User: The target is a SiaC family regulatory phosphoprotein domain-containing protein from Gammaproteobacteria. Its site is a mostly helical surface with a short adjoining loop, and the binder is an antibody Fv.

Target: MDERLYIPATPDTPEVDFHFAQRHLSLRGESYPESAVHFYHDILQRTRAFLQGLKEDRVRVTIELKYFNSSSTKMLFNLVECLNQATADGNHILLEWLHDPEDDTLLEFGQELAEDFPDLDLRLIPTQSA

Starting antibody: VH: EVQLVQSGAEVKKPGESLKISCKGSGYTGIFPGYGWVRQMPGKGLEWMGMINRFTGDTSYSEKFKVQVTISADKSISTAYLQWSSLKASDTAMYYCARLSLKHVGAIEYWGQGTLVTVSS VL: DIVMTQTPLSLSVTPGQPASISCRSSQSLVDEFGFNSLHWYLQKPGQSPQLLIYEASNRFSGVPDRFSGSGSGTDFTLKISRVEAEDVGVYYCMQFSVTHLTFGQGTKVEIK

Structure prediction before any mutation:
Amino acid sequence: MDERLYIPATPDTPEVDFHFAQRHLSLRGESYPESAVHFYHDILQRTRAFLQGLKEDRVRVTIELKYFNSSSTKMLFNLVECLNQATADGNHILLEWLHDPEDDTLLEFGQELAEDFPDLDLRLIPTQSA
Amino acid sequence: EVQLVQSGAEVKKPGESLKISCKGSGYTGIFPGYGWVRQMPGKGLEWMGMINRFTGDTSYSEKFKVQVTISADKSISTAYLQWSSLKASDTAMYYCARLSLKHVGAIEYWGQGTLVTVSS
Amino acid sequence: DIVMTQTPLSLSVTPGQPASISCRSSQSLVDEFGFNSLHWYLQKPGQSPQLLIYEASNRFSGVPDRFSGSGSGTDFTLKISRVEAEDVGVYYCMQFSVTHLTFGQGTKVEIK
């Protein structure tokens, strides 16, 4: 059982701070890696394994991205889809989707994710309110 | 229910500019954006490029990278394909395409096509 | 760029008989998750293309079960178990890799 996945931020990739034992997963910064599949592959695999092992648990997930590129779009969708599956499996996944109220890119993506995954507890949170 | 409605056929001369459109309607889930496909008379399908409707980022096939501009107006769910200076070799049918996010790279929905004829 | 090669380029089929179309890629299309980013389309005469098969073997919604796809890596096959008059047209395979989509040359299917 891994307790933590930590990947420090770079100019092109977000900070990944997944505290599995504490059930708090966070992704913060900007996401425009040269290869989104290469950056996100291990993150997604370990997240799926963690979520599949849950039994009626509560998990808090925080996404605070300032920017994401086209190649990251699929990887972010895959992450949220895993959270939705865990919700369907009987867990309470709280997804906090932070967005800049003056830049509607993250807001629009988050709104459409909420529409596609209506059972997921996805909350759209403006960053200025924090 | 999803519809991609393209602007009408165009007859142009070499050197003229042109902007054609593709308006999407209907909803069947989240999708990453719109693409454009060329079909020259009697020829096969050629991928031109795409735009991500969330970020505005574009990608182009190398063949078309400096030939066309792909853009979108998300307030009216419309993608555009634009030439600054048409050539006779641009005579073709142009399809807009709606990409799948769930089934990566699949084109689930196609526009009806816009015929562009460029002749002197 | 990945090159997609279809064979045959033209196919004439007696109604009710099977048809088989091959698509070969210059590189493996298997992604890190084990999925093949290979899709099949039909363009009927005078129409826009339509999706038949996604990810090598999955029929798209509304596609009759006489259409099937198979293959992995570099070699893929589309089969029509019993060709009907409405199946005439040009069939294309298409791959997606990272930033590029590439179509095969097309296979024209006719009824003889």

How does the starting design sit?

Expert: All structures and binding outcomes here are computational estimates, and none has been measured. Numbering runs sequentially along each chain. Heavy-chain I30, F54 and L101 cover a hydrophobic patch around target F68, F77 and F109, bordered by acidic E108, E112 and D116. Light-chain E32 and F33 rest against target H41. Each trial modifies the incumbent, the best design so far, and is compared with it.

User: True or false: heavy-chain F31S+R53Q+F54Y+K102T would boost predicted affinity.

Expert: False; predicted affinity drops sharply. In the incumbent, heavy-chain R53 forms a salt bridge with target E112, F54 lies against target F68, F109 and E112, and the K102 backbone hydrogen-bonds to target K74. Heavy-chain F31 has no consistent contact. The variant cannot be placed reliably, so no single substitution can be blamed.

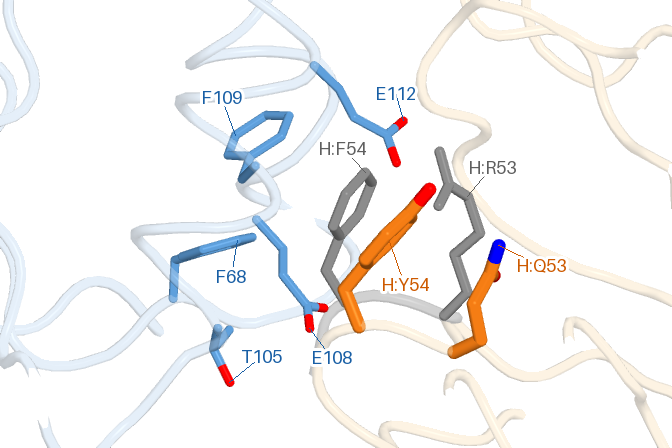
Heavy-chain F54Y and R53Q, laid onto the earlier pose near target F68, F109 and E112, with old side chains gray, new ones orange and target residues blue. Only one of the repeated predictions is pictured each time, with dashes for its possible hydrogen bonds; only those that persist from model to model count as bonds in the text.

User: Does heavy-chain F54L lose or gain affinity relative to the incumbent?

Expert: It loses a great deal of predicted affinity. Leucine is still hydrophobic, but lacks the broad ring that this CDR-H2 position sets against target F68 and F109, and no dependable pose emerges. Shape or aromatic packing probably matters here.

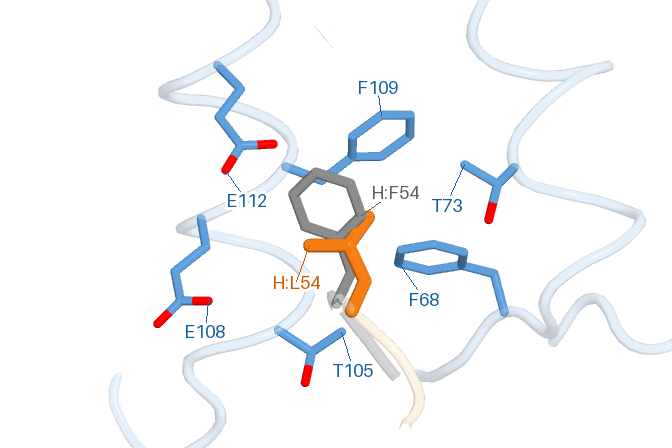
Heavy-chain F54L beside target F68, F109 and E112.

User: Say whether heavy-chain P32L raises binding.

Expert: It does in the prediction, and this becomes the incumbent. The CDR-H1 proline makes no lasting target contact, whereas leucine reaches target T73. That added packing may explain the gain, though removing proline could also relax the loop's backbone.

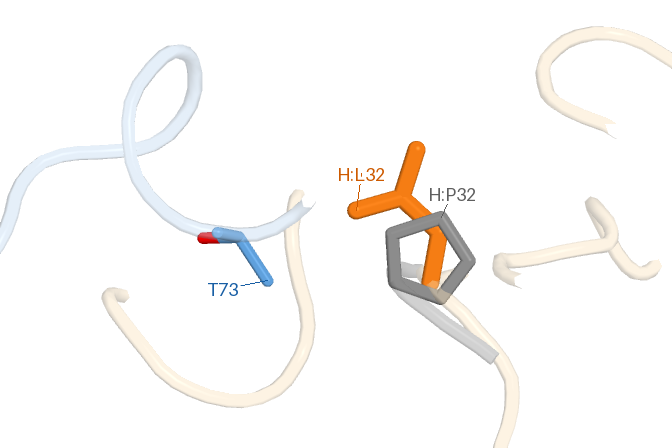
Heavy-chain P32L beside target T73.

User: True or false: light-chain F33L would boost affinity.

Expert: False; computed affinity stays about level, and the incumbent stands. In that design, the CDR-L1 phenylalanine lies against target L44 and M75, while leucine only grazes target R48 and N78. The ring's contacts appear dispensable.

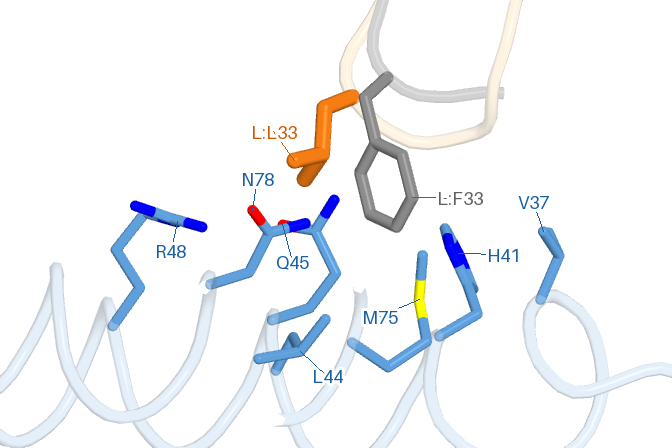
Light-chain F33L among target L44, R48, M75 and N78.

User: Does heavy-chain R53K lose or gain affinity?

Expert: It gains predicted affinity and is carried forward. Arginine at this CDR-H2 position pairs with target E112, while lysine pairs with both E108 and E112. The charge is unchanged, so the benefit plausibly comes from how lysine's compact charged tip fits between acids a helical turn apart.

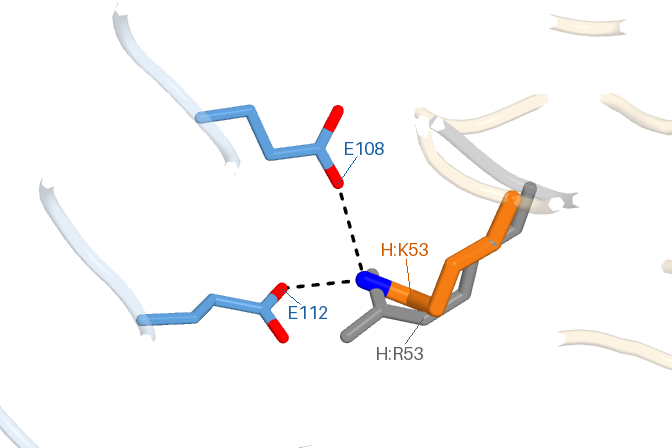
Heavy-chain R53K with target E108 and E112.

User: Say whether heavy-chain K53R+F54Y+H103R+V104S raises binding.

Expert: It doesn't; it lowers predicted binding. Heavy-chain R53 gives up the bridge to target E108, and Y54 hydrogen-bonds to target E112 but leaves target F68. In CDR-H3, S104 only brushes target K74, where valine packs, and position 103 stays out of steady contact. Heavy-chain K102 trades its bond to target K74 for a bridge to D116. Undoing the favorable lysine likely contributes to the loss.

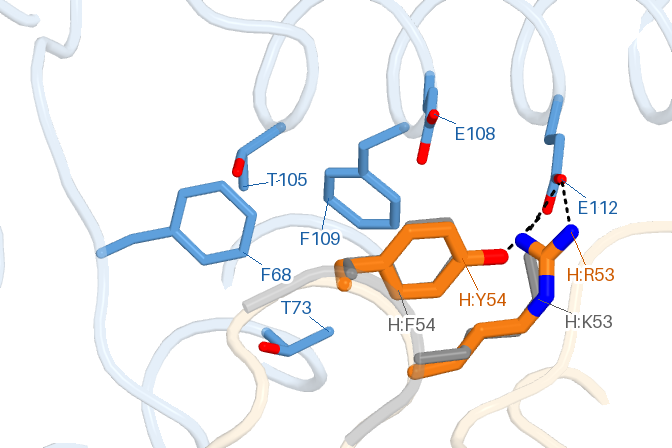
Heavy-chain F54Y and K53R near target F68, E108, F109 and E112.

User: True or false: heavy-chain I30L+L32F+F54Y+L101T would boost affinity.

Expert: False; modelled affinity falls steeply. The incumbent's heavy-chain I30 nestles among target F77, F109 and L113, while heavy-chain L32, F54 and L101 cover neighboring surface, including target T73 and F68. The variant has no trustworthy pose. Reshaping so much of the hydrophobic center probably spoils the fit, but the individual effects cannot be separated.

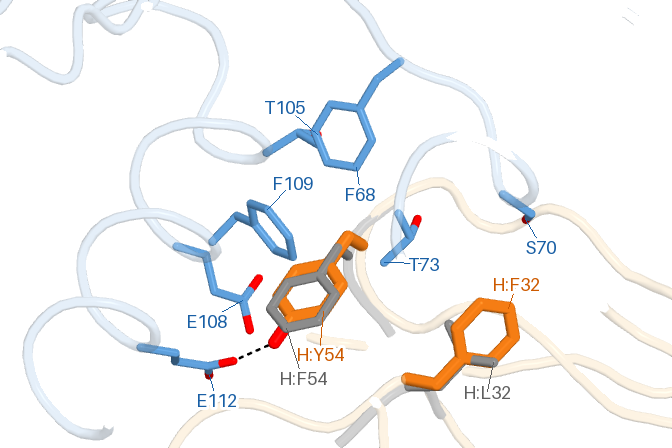
Heavy-chain F54Y and L32F near target F68, T73 and F109.

User: Does heavy-chain L101Q lose or gain affinity?

Expert: It loses heavily in the prediction. This CDR-H3 leucine sits against target T73, K74 and F77, and its backbone hydrogen-bonds to that lysine. With glutamine, the antibody finds no convincing placement. A polar amide is presumably a poor partner for the ring of target F77 and the carbon stem of K74.

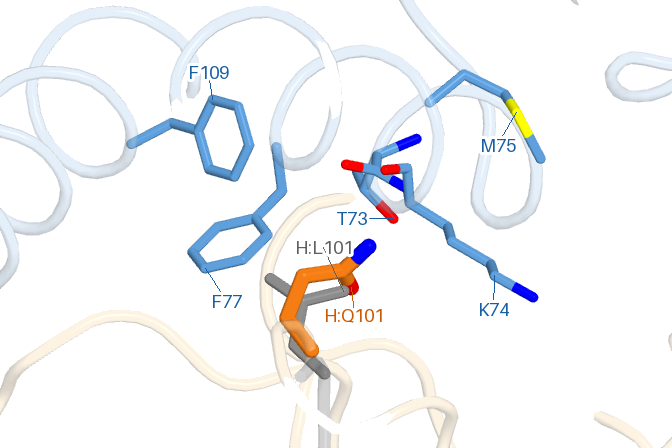
Heavy-chain L101Q beside target T73, K74 and F77.

User: Say whether heavy-chain N52F+K53H+K102R with light-chain E32G raises binding.

Expert: It doesn't; computed binding weakens. Heavy-chain F52 still touches target S70 but lacks asparagine's hydrogen bonds to S70 and T73. Heavy-chain H53 replaces lysine's salt bridges with a hydrogen bond to target E112. Light-chain G32 exchanges packing against target V37 and H41 for a backbone bond to H41. Heavy-chain R102 adds bridges to target E81 and D116, apparently too little to offset the losses.

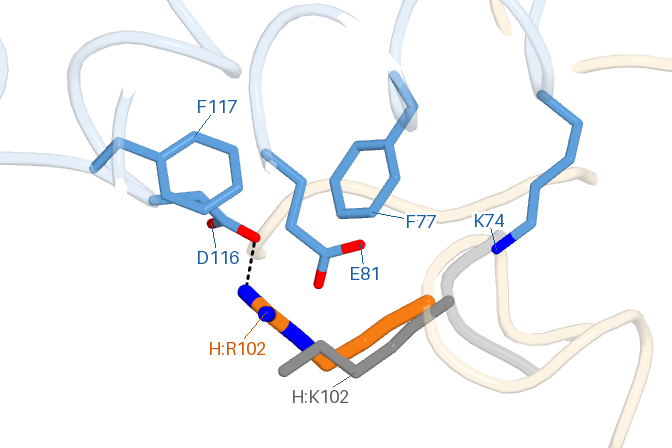
Heavy-chain K102R near target F77, E81 and D116.

User: True or false: heavy-chain K53H+V104S with light-chain F35Y+L101V would boost affinity.

Expert: False; expected affinity is roughly unchanged, so none is kept. Heavy-chain H53 again trades salt bridges for a hydrogen bond to target E112, and S104 loosens contact with target K74. Light-chain Y35 just reaches target R48, and light-chain position 101 has no steady contact either way. Light-chain E32 picks up target L44 and N78, so gains and losses may cancel.

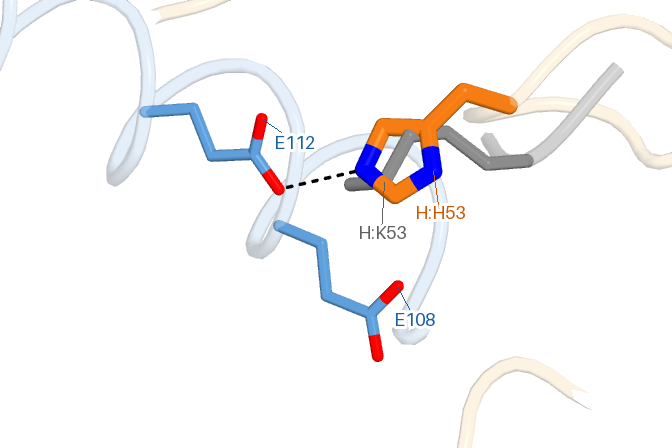
Heavy-chain K53H with target E108 and E112.

User: Does heavy-chain N52D+K53Q+T58K+S59Y lose or gain affinity?

Expert: It loses predicted affinity by a wide margin, and its pose is unresolved. In the incumbent, heavy-chain N52 hydrogen-bonds to target S70 and T73, and K53 pairs with target E108 and E112, while heavy-chain T58 and S59 make no regular contact. Adding an acid and removing a positive charge near those glutamates could be costly, although neither change is isolated.

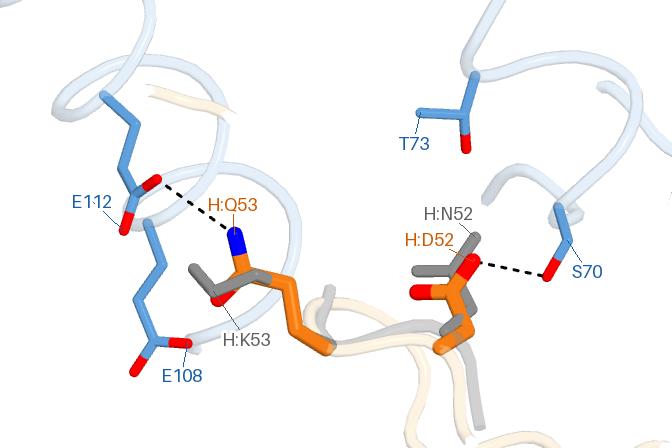
Heavy-chain N52D and K53Q near target S70, T73, E108 and E112.

User: Say whether heavy-chain V104S with light-chain E32S+F33L+T99E raises binding.

Expert: It does, as modelled, and the whole set enters the incumbent. Light-chain S32 hydrogen-bonds to target H41 and touches L44, where glutamate leans on V37 and H41. Light-chain position 33 shifts from target H41 and L44 to L44, R48, N78 and C82, with a backbone bond to R48. In CDR-L3, E99 newly meets target S71, and V98 meets target V37.

Heavy-chain S104 largely releases target K74, while heavy-chain K102 swaps its bond to that residue for a bridge to target D116. Smaller side chains may let the light chain settle closer, but the credit belongs to the group.

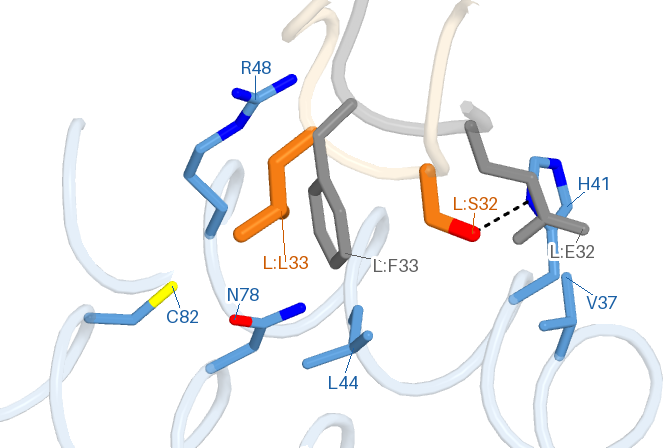
Light-chain F33L and E32S near target H41, L44, R48 and N78, with the old binder laid onto the new pose.

User: True or false: heavy-chain I30V+N52R+F54T with light-chain S32N would boost affinity.

Expert: False; predicted affinity is far lower, and the antibody docks differently. Heavy-chain V30 and T54 leave the patch around target F109 for target A88, D119 and D89. Heavy-chain R52 pairs with target E56 instead of bonding to S70 and T73, and light-chain N32 leaves target H41 to graze R60. The move suggests that the original fit is disrupted, with the new contacts a poor replacement.

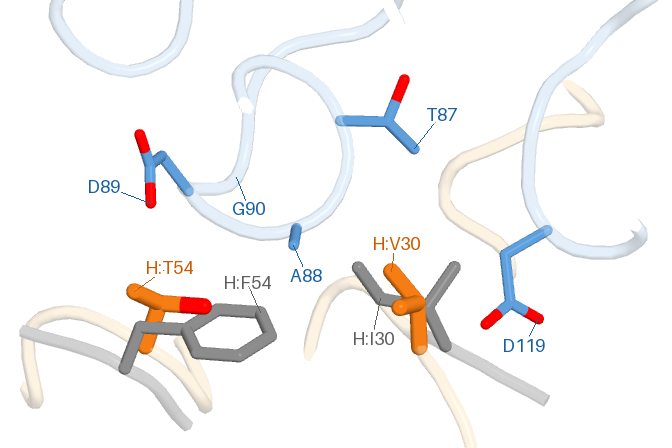
Heavy-chain I30V and F54T near target A88, D89 and D119, with the old binder laid onto the new pose.

User: Does heavy-chain I30F lose or gain affinity?

Expert: It loses much of its computed affinity. Phenylalanine touches the same target residues as isoleucine, F77, F109, E112, L113 and D116, but the backbone hydrogen bond to D116 disappears. The larger ring may push CDR-H1 out of position. Having the same neighbors does not guarantee the same fit.

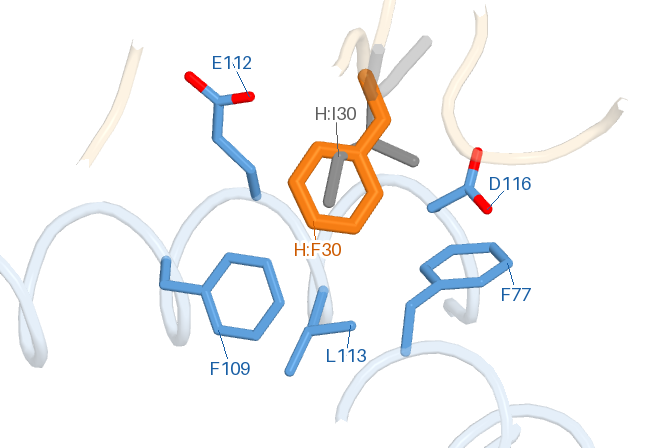
Heavy-chain I30F among target F77, F109, L113 and D116.

User: Say whether heavy-chain F54V raises binding.

Expert: It doesn't; it greatly lowers predicted binding. Valine retains target F68, T73 and F109 but no longer reaches E108 and E112, although heavy-chain N52 gains a bond to the target S70 backbone. Together with the leucine result, this suggests that a smaller aliphatic side chain cannot fill the ring's place.

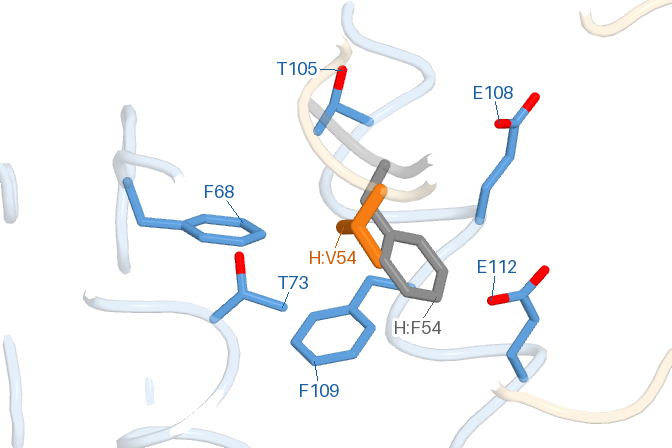
Heavy-chain F54V near target F68, E108, F109 and E112.

User: True or false: light-chain L33F would boost affinity.

Expert: False; modelled affinity holds about steady, and leucine stays. Both side chains contact target L44, R48, N78 and C82, with the same backbone bond to R48. This exchange is roughly neutral in both directions, so light-chain F33L alone is unlikely to explain its group's earlier gain.

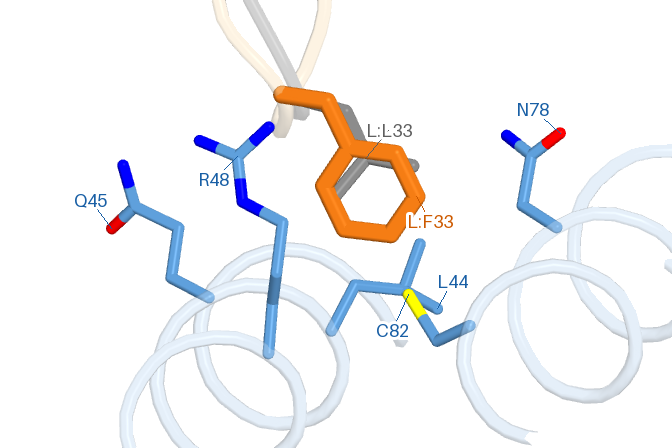
Light-chain L33F among target L44, R48, N78 and C82.

User: Does heavy-chain F54Q+D57L+S104D with light-chain L33E lose or gain affinity?

Expert: It suffers a large predicted loss. Heavy-chain Q54 hydrogen-bonds to target E112 but puts an amide against F68 and F109. Heavy-chain L57 loses aspartate's bond to the target S70 backbone, and heavy-chain N52 loses its bonds to target S70 and T73. Heavy-chain position 104 still only skims target K74. Light-chain E33 bridges to target R48 and bonds to N78, but leaves L44 and C82. The damage around CDR-H2 probably outweighs the new polar contacts.

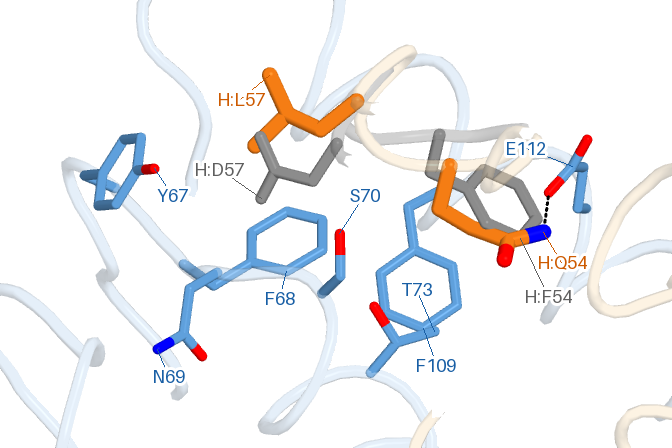
Heavy-chain F54Q and D57L near target Y67, F68, S70 and F109.

User: Which design is best overall?

Expert: It carries heavy-chain P32L+R53K+V104S and light-chain E32S+F33L+T99E. It is predicted to bind far better than the start, with a confidently modelled interface.

Its sequence: VH: EVQLVQSGAEVKKPGESLKISCKGSGYTGIFLGYGWVRQMPGKGLEWMGMINKFTGDTSYSEKFKVQVTISADKSISTAYLQWSSLKASDTAMYYCARLSLKHSGAIEYWGQGTLVTVSS VL: DIVMTQTPLSLSVTPGQPASISCRSSQSLVDSLGFNSLHWYLQKPGQSPQLLIYEASNRFSGVPDRFSGSGSGTDFTLKISRVEAEDVGVYYCMQFSVEHLTFGQGTKVEIK

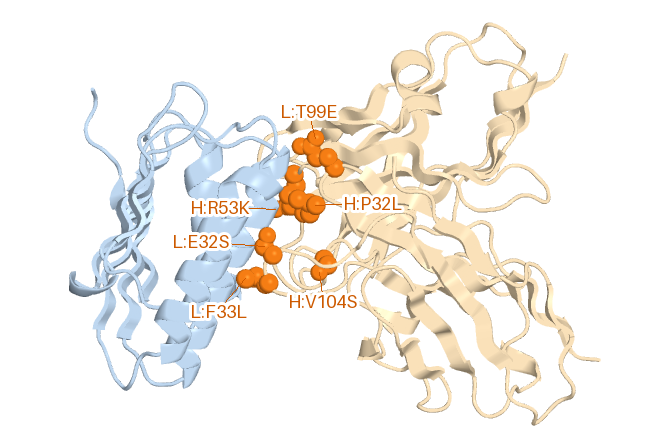
The whole final complex, with the target pale blue, the binder pale orange and side chains that differ from the start as orange spheres.

User: What does this target want from a binder?

Expert: The predictions favor a closely fitted hydrophobic center: heavy-chain I30 against target F77, F109 and L113, heavy-chain F54 against target F68 and F109, and heavy-chain L101 against target T73, K74 and F77. Leucine at heavy-chain 32 extends that packing.

Around the center, they favor lysine over arginine at heavy-chain 53, facing the acidic helix. In the final model it bridges only to target E112, while heavy-chain framework K74 pairs with target E108. Heavy-chain N52 and D57 supply short polar side chains that bond around target S70, though they are varied only in combinations. Light-chain S32 and E99 with heavy-chain S104 are likewise supported only as part of a group, and light-chain 33 accepts leucine or phenylalanine.

The predictions argue most clearly against a bulky ring at heavy-chain 30, smaller aliphatic side chains at heavy-chain 54, and a polar amide at heavy-chain 101. Every combination with tyrosine, threonine or glutamine at heavy-chain 54 also fares worse, so they favor keeping that phenylalanine and varying the edges of the interface.